# A nanobody against a DUF503 protein, swap by swap

The target is a DUF503 domain-containing protein from *Anaerobium acetethylicum*.

Target sequence: MVTGTAKITMYAPWVHSLKEKRMIVKSVCAKVRNKFNVSISEVEEQDTHQSIVLGLACVTGDAAFADRVIDHVLNFIEEITEAEIVDVKRELL

Starting nanobody, numbered sequentially rather than by an antibody scheme: QVQLQESGGGLVQAGGSLRLSCAASGSTVIGHTVTWYRQAPGKQREWVATMTKSGTLKYASSVEGRFTLSRDNAKNTVYLQMNSLKPEDTAVYYCNLLVRYRHYWGQGTQVTVSS

Here is the predicted structure of the unmutated complex.
Amino acid sequence: MVTGTAKITMYAPWVHSLKEKRMIVKSVCAKVRNKFNVSISEVEEQDTHQSIVLGLACVTGDAAFADRVIDHVLNFIEEITEAEIVDVKRELL
Amino acid sequence: QVQLQESGGGLVQAGGSLRLSCAASGSTVIGHTVTWYRQAPGKQREWVATMTKSGTLKYASSVEGRFTLSRDNAKNTVYLQMNSLKPEDTAVYYCNLLVRYRHYWGQGTQVTVSS
Repeated sequence: MVTGTAKITMYAPWVHSLKEKRMIVKSVCAKVRNKFNVSISEVEEQDTHQSIVLGLACVTGDAAFADRVIDHVLNFIEEITEAEIVDVKRELL
Repeated sequence: QVQLQESGGGLVQAGGSLRLSCAASGSTVIGHTVTWYRQAPGKQREWVATMTKSGTLKYASSVEGRFTLSRDNAKNTVYLQMNSLKPEDTAVYYCNLLVRYRHYWGQGTQVTVSS
């Protein structure tokens, strides 16, 4: 059993309020969960307007597959939002 | 193979200036997020500044107004202009490039600011 995790830091410079940011977070997480068998949620910086930090986890039988799933989710996030990924911290457990 | 080389560090008196360079090979700096970190002895690594892949610049509050990021695409190099240096800025400065969601690090360059 392999658990793949990623902490994804994103930047949304046009965001003026926490309400606007939370709408973006909700939309991104819902779309990711709809397309991939993964857990995803906002895990840090909940009180800032322009910084978004998402936690992502997947469970697989194969480390290489877990790594590819994380890459596919990251690519998908970049396709579905204008928020820019500026950091990714990833781990296989 | 992506490789980064920092340069431009040295010893400078408080109030002085230095320009750090981060030269990349094996990948471009344009289209990729470049981040500067620093680490003083006995302390945790600290974020300094980021140039996002779209070209947006972000700075830590401790350096904002004093440090400026720029890029020379022809030389495949990102610069950190450090003005009004303080003894608190003394650290090893590291450049980081985010390519295909993986981090690549340079070996670091020492900056020492004397009072």

Every structure and binding effect described here is a computed prediction, not a measurement.

## CDR2 and the target's strands

Let's talk about the first trial, Thr52 to Phe. In the binder's CDR2 loop, Thr52 hydrogen-bonds to the target's Glu84 and rests against its Val86, both strand residues. The swap is predicted to hurt binding, so the starting design remains the incumbent, the best design so far. The model cannot place the variant reliably. Phenylalanine has no hydroxyl to offer Glu84, and its ring may be too large for the space.

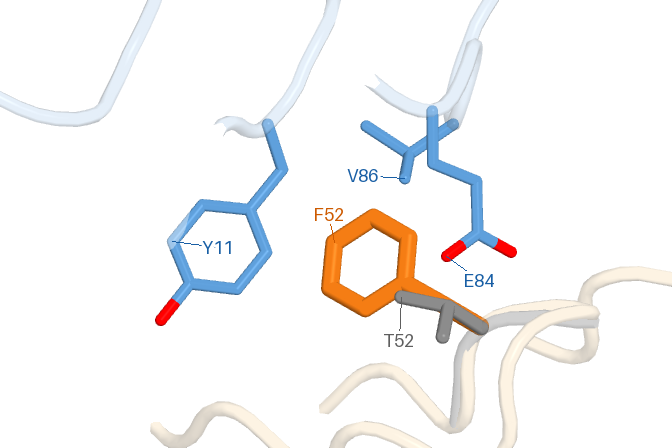
Thr52 to Phe, laid onto the earlier pose near target Tyr11, Glu84 and Val86, with the old side chain gray, the new one orange and the target's residues blue. Each close-up shows one of several predicted models, with close polar atoms joined by dashes; the description keeps to bonds found in a majority of the models.

Farther along CDR2, Thr56 to Ser trims a side chain that leans on the target's Tyr11. For this swap, the model expects binding to rise sharply, and the variant becomes the incumbent. Ser56 only grazes the target's Tyr11, Pro13 and Glu84, while the binder's His103 gains close contact with the target's Asp87. Dropping a methyl group may let the whole binder settle more comfortably, though the contacts alone hardly explain so large a gain.

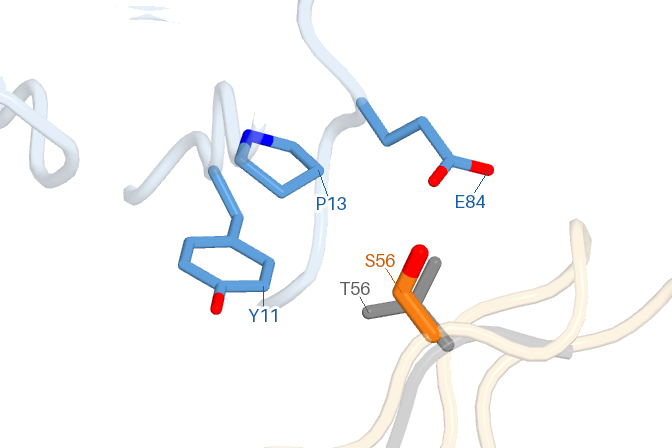
Thr56 to Ser, with target Tyr11, Pro13 and Glu84.

Thr50 to Ser makes the same trim at a CDR2 residue that touches the target's Val86. In the prediction, this variant shows greatly reduced binding and is dropped. No dependable pose emerges. Threonine's methyl group probably helps cover the greasy valine, or its branched shape steadies the binder's own strand. The same chemical change can evidently have opposite effects a few residues apart.

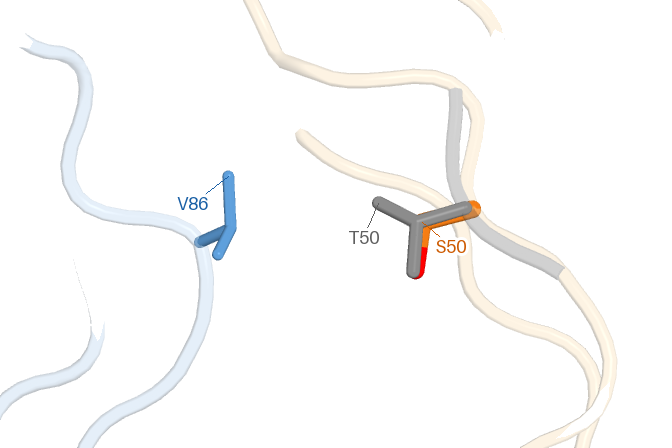
Thr50 to Ser, laid onto the earlier pose beside target Val86.

Lys58 to Ile replaces a long, charged CDR2 side chain that lies against the target's Tyr11. The model suggests that this leaves affinity higher than before, and Ile58 joins Ser56 in the incumbent. Isoleucine meets the same tyrosine. A compact hydrocarbon is plausibly a better partner for an aromatic ring than a flexible lysine, whose charge has no salt bridge here.

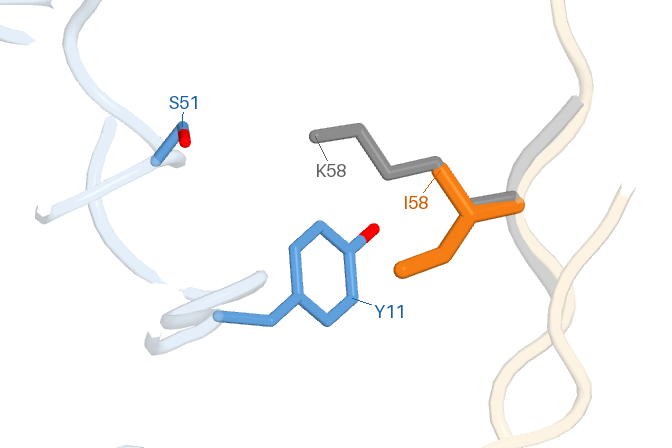
Lys58 to Ile, with target Tyr11 and Ser51.

## CDR1 and the polar contacts along the strand

His32 to Asn alters a CDR1 residue that has no consistent contact with the target. Should it be adopted, the target is expected to be held about equally tightly, so the incumbent stays. Asparagine finds no lasting partner either, which likely explains the indifference.

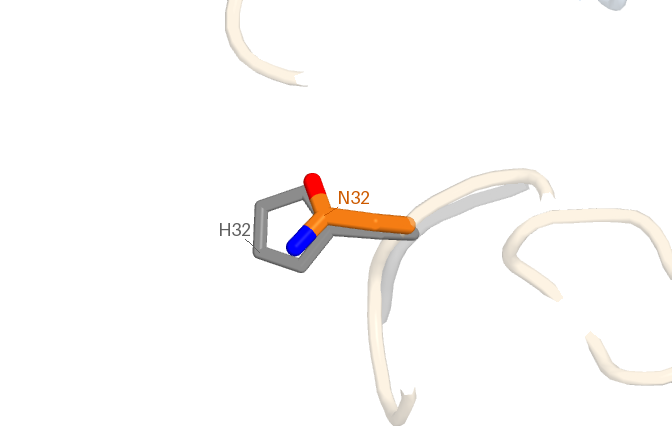
His32 to Asn, with no target residue close enough to be drawn.

Back in CDR2 comes Ser54 to Val. The serine holds the target's Glu84 through both a backbone and a side-chain hydrogen bond. A quick pass through the model suggests that the swap hurts binding, and it is set aside. Val54 keeps the backbone bond but otherwise just presses against Glu84, as the binder's Thr52 now does too. The lost hydroxyl could matter, and so could the extra bulk beside the glutamate.

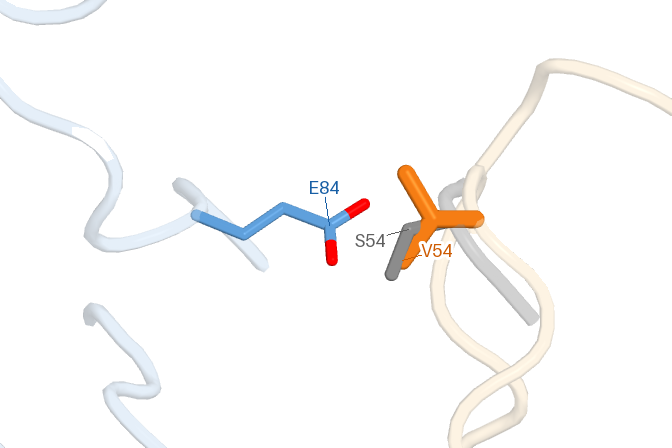
Ser54 to Val, with target Glu84.

Now consider His103 to Phe, in CDR3. The histidine hydrogen-bonds to the target's Asp87 and to the backbone of its Val88. This swap is predicted to hurt binding badly, and His103 stays. The variant has no trustworthy pose. Phenylalanine keeps a flat ring but lacks the nitrogens that make those bonds, so histidine's polarity appears to be what counts.

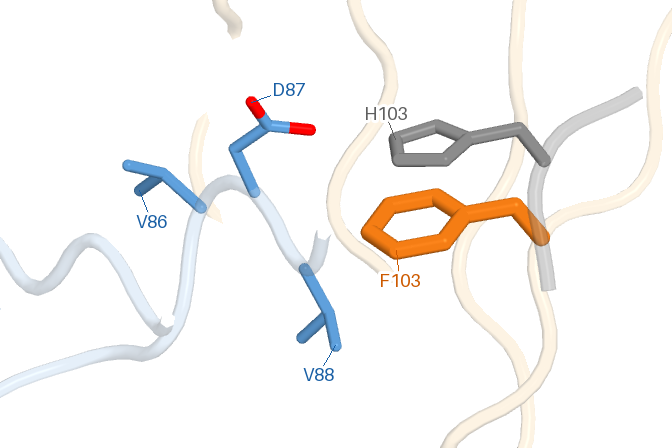
His103 to Phe, with target Val86, Asp87 and Val88.

Ser54 to His revisits the serine bonded to the target's Glu84, this time with a polar ring. Here the model expects binding to fall, and the incumbent is unchanged. His54 preserves both kinds of hydrogen bond, yet it also pushes up against Glu84, and again so does the binder's Thr52. Since valine and histidine both do worse, a missing bond cannot be the whole story. Crowding around the glutamate fits both results.

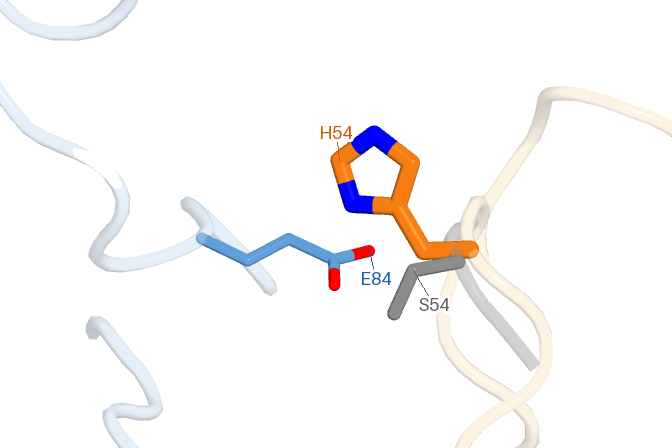
Ser54 to His, with target Glu84.

## Between the target's strand and helix

Leu98 to Phe enlarges a CDR3 residue that only brushes the target's Ile85, Val86 and Asp87. The modelled variant shows much weaker binding and is discarded. Phe98 does make fuller contact, lying against the target's Val86, Asp87 and Val88. However, the binder's Tyr101 picks up the target's Ile85 while losing its hydrogen bond and close fit with Asn75 on the helix. The added bulk seems to shift CDR3, winning contact in one place at a greater cost in another.

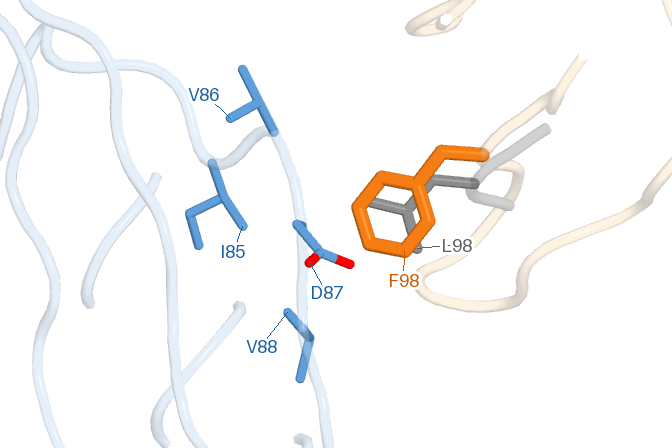
Leu98 to Phe, with target Ile85, Val86, Asp87 and Val88.

Arg102 to Tyr changes the CDR3 residue that forms salt bridges with the target's helical Asp67 and Asp71, while sitting near the like-charged Arg90. The model suggests that affinity ends up far lower than before, so the arginine is kept. Tyr102 rests against Arg90, but the salt bridges are gone, and the binder's Tyr101 fits less closely against the target's Asn75. Relieving the repulsion from Arg90 apparently comes nowhere near paying for the lost attraction to the aspartates.

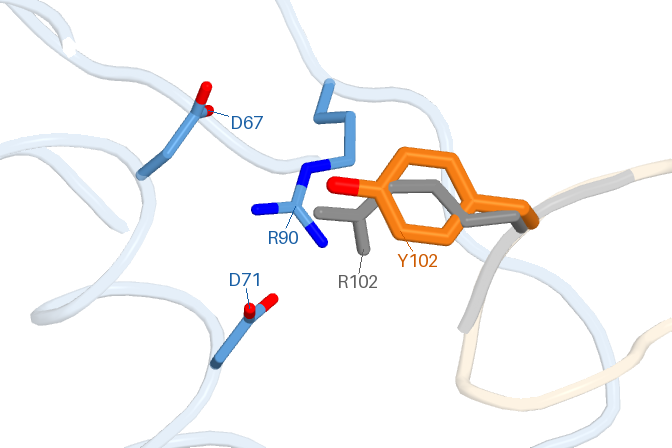
Arg102 to Tyr, with target Asp67, Asp71 and Arg90.

Leu98 to Tyr puts a hydroxyl-bearing ring where leucine skims the target's Ile85, Val86 and Asp87. Were it adopted, the model would expect the target to be held far more weakly, and so it is passed over. This time no convincing pose is found. With both aromatics faring poorly, leucine's light contact probably does not signal room for a ring.

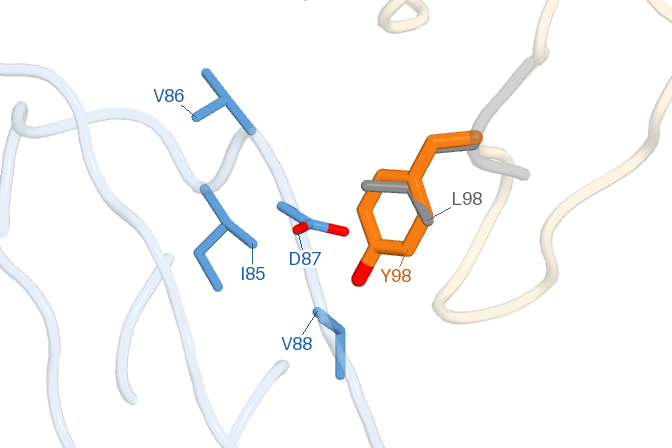
Leu98 to Tyr, laid onto the earlier pose near target Ile85, Val86, Asp87 and Val88.

Thr52 to Ile returns to the CDR2 threonine that bonds to the target's Glu84 and touches its Val86. At a glance, the prediction is a heavy loss of binding, and Thr52 remains. The model again fails to settle on a pose. Isoleucine keeps threonine's branching but, like phenylalanine, is larger and cannot hydrogen-bond through its side chain. Both results point to a need for something small and polar, without separating size from polarity.

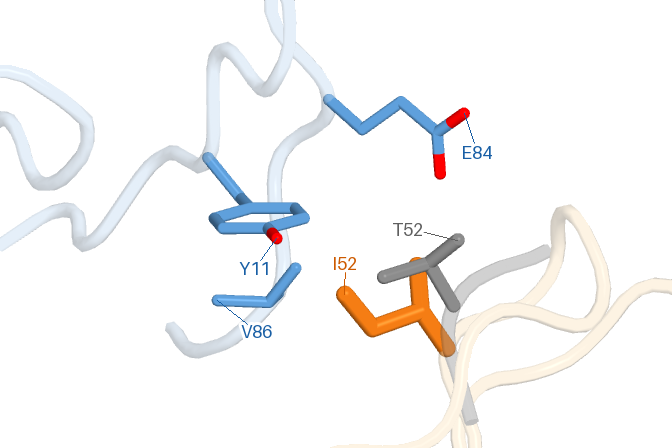
Thr52 to Ile, with target Tyr11, Glu84 and Val86.

Let's turn to Tyr101 to His. This CDR3 tyrosine lies against the target's Leu74, Asn75, Glu78 and Val88, and hydrogen-bonds to Asn75, Glu78 and the backbone of Leu74. The swap is predicted to leave binding essentially unchanged, so the incumbent keeps its tyrosine. His101 has a smaller footprint, but still rests on Leu74 and Glu78 and bonds to Asn75 and Glu78. A polar ring that reaches those helix residues seems to be enough.

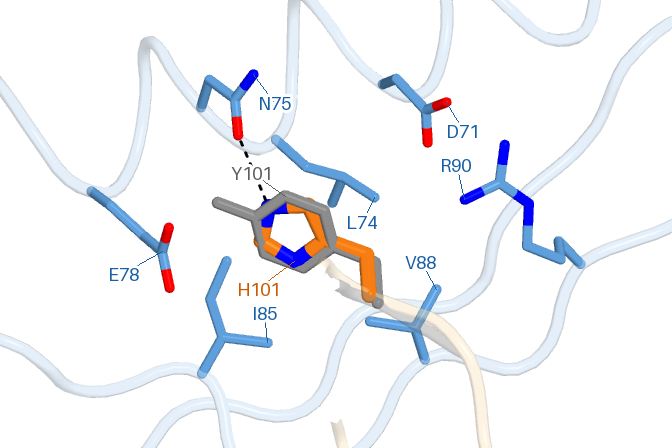
Tyr101 to His, with target residues including Leu74, Asn75, Glu78 and Val88.

## Around Val86, Tyr11 and the helix

Thr33 to Val exchanges a hydroxyl for a methyl in a CDR1 residue that sits against the target's Val86. For this one, the model expects binding to rise, and Val33 is carried forward with Ser56 and Ile58. The valine touches the same Val86, while the binder's Ser56 eases away from the target's Tyr11. Threonine was making no hydrogen bond to the target, so a nonpolar side chain of nearly the same shape is probably the better match.

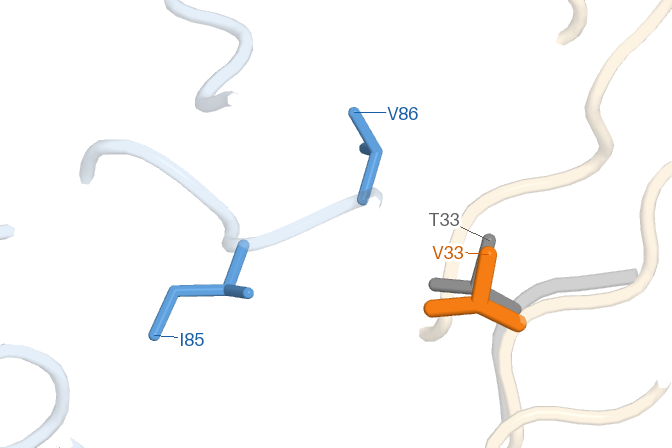
Thr33 to Val, with target Ile85 and Val86.

Arg102 to Lys keeps the positive charge on the CDR3 residue that pairs with the target's Asp67 and Asp71. The variant shows reduced binding in the model and is not kept. Lys102 makes no persistent contact with the target. The predicted loss is milder than with tyrosine, so charge may count for something, but arginine's longer reach and broad, forked tip appear necessary to engage the aspartates.

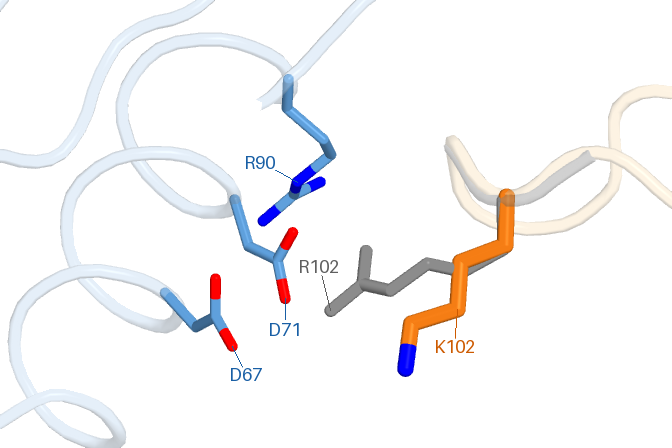
Arg102 to Lys, with target Asp67, Asp71 and Arg90.

Ser56 to Gly removes a CDR2 side chain that now makes only glancing contact with the target's Tyr11 and Glu84. The model suggests that affinity stays about where it was, and the incumbent retains serine. Gly56 has no regular contact with the target. This supports the idea that the earlier gain came from shedding threonine's bulk, rather than from anything serine adds.

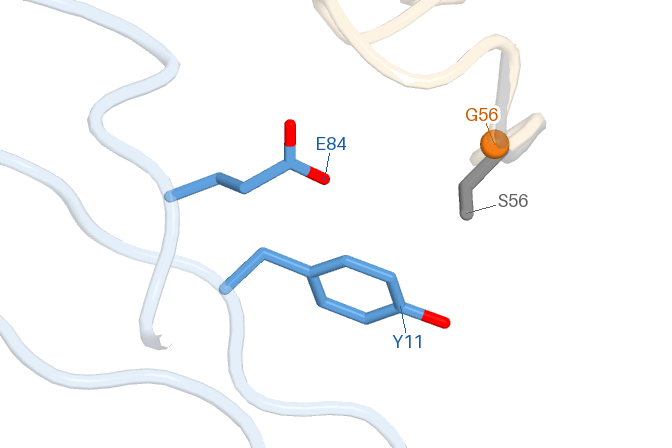
Ser56 to Gly, with target Tyr11 and Glu84.

Val33 to Met lengthens the CDR1 side chain that meets the target's Val86. Should it be adopted, the predicted hold on the target would be much weaker, so Val33 stays. The model cannot position this variant with any certainty. Being hydrophobic is apparently not sufficient: the site seems to suit the short, branched shape shared by valine and threonine, and methionine likely overfills it.

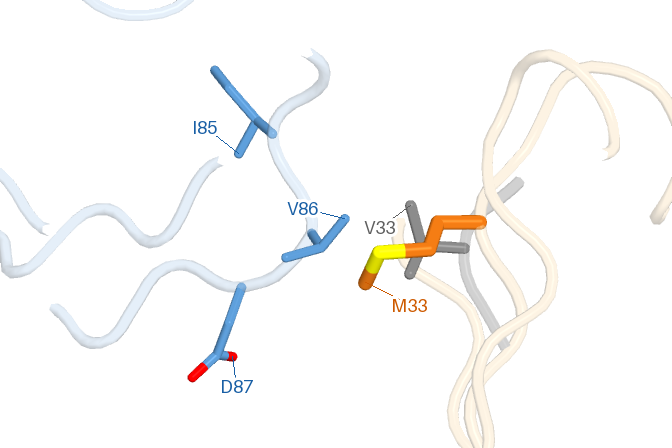
Val33 to Met, with target Ile85, Val86 and Asp87.

Tyr101 to Asn takes the ring out of this CDR3 position. In the incumbent, the tyrosine nestles against the target's Leu74, Asn75 and Glu78, hydrogen-bonds to Asn75 and Glu78, and has a backbone hydrogen bond with Arg90. The quick verdict from the model is that the swap hurts binding severely, and it is left out. Asn101 touches the target's Leu74 and Val88 but makes none of those bonds. Unlike histidine, it seems to lack the reach and flat surface needed to engage the helix.

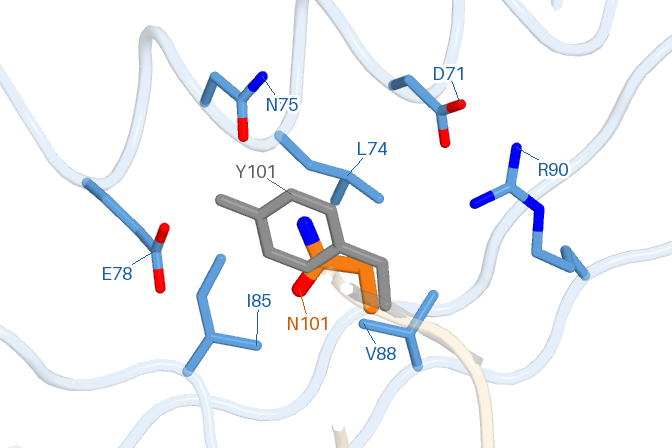
Tyr101 to Asn, with target residues including Leu74, Asn75, Glu78, Val88 and Arg90.

## What this target wants from a binder

The best design overall carries Thr33 to Val, Thr56 to Ser and Lys58 to Ile. It is predicted to bind far better than the starting nanobody, with a confidently modelled interface.

Final sequence: QVQLQESGGGLVQAGGSLRLSCAASGSTVIGHVVTWYRQAPGKQREWVATMTKSGSLIYASSVEGRFTLSRDNAKNTVYLQMNSLKPEDTAVYYCNLLVRYRHYWGQGTQVTVSS

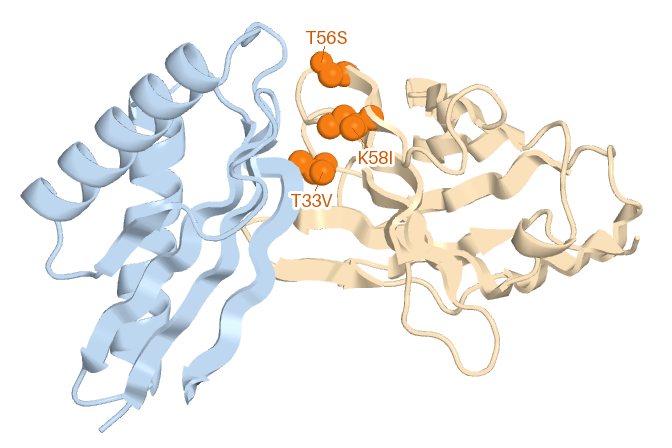
The final complex, with the target pale blue, the binder pale orange and the side chains that differ from the start as orange spheres.

Along the target's strands, the predictions favor compact side chains matched to their partners. The target's Val86 suits a short, branched valine at binder position 33, along with threonine at 50. Its Glu84 favors the small hydroxyl-bearing Thr52 and Ser54. Beside its Tyr11, isoleucine is preferred to lysine at 58, and position 56 does best kept small, as serine or glycine. The binder's His103 supplies hydrogen bonds to the target's Asp87 and Val88 backbone.

On the helix, the predictions favor a hydrogen-bonding ring at binder position 101, tyrosine or histidine, to meet the target's Leu74, Asn75 and Glu78. They also favor arginine at 102 for the target's Asp67 and Asp71. The binder's Lys53 forms a salt bridge with the target's Glu78, though no trial tests its importance.

The model argues against extra bulk at binder positions 33, 52, 54 and 98, against trimming Thr50 or shrinking Tyr101 to asparagine, and against giving up the polar chemistry of Arg102 or His103. Every predicted gain comes from a modest swap that adds no bulk and leaves the hydrogen bonds and salt bridges in place.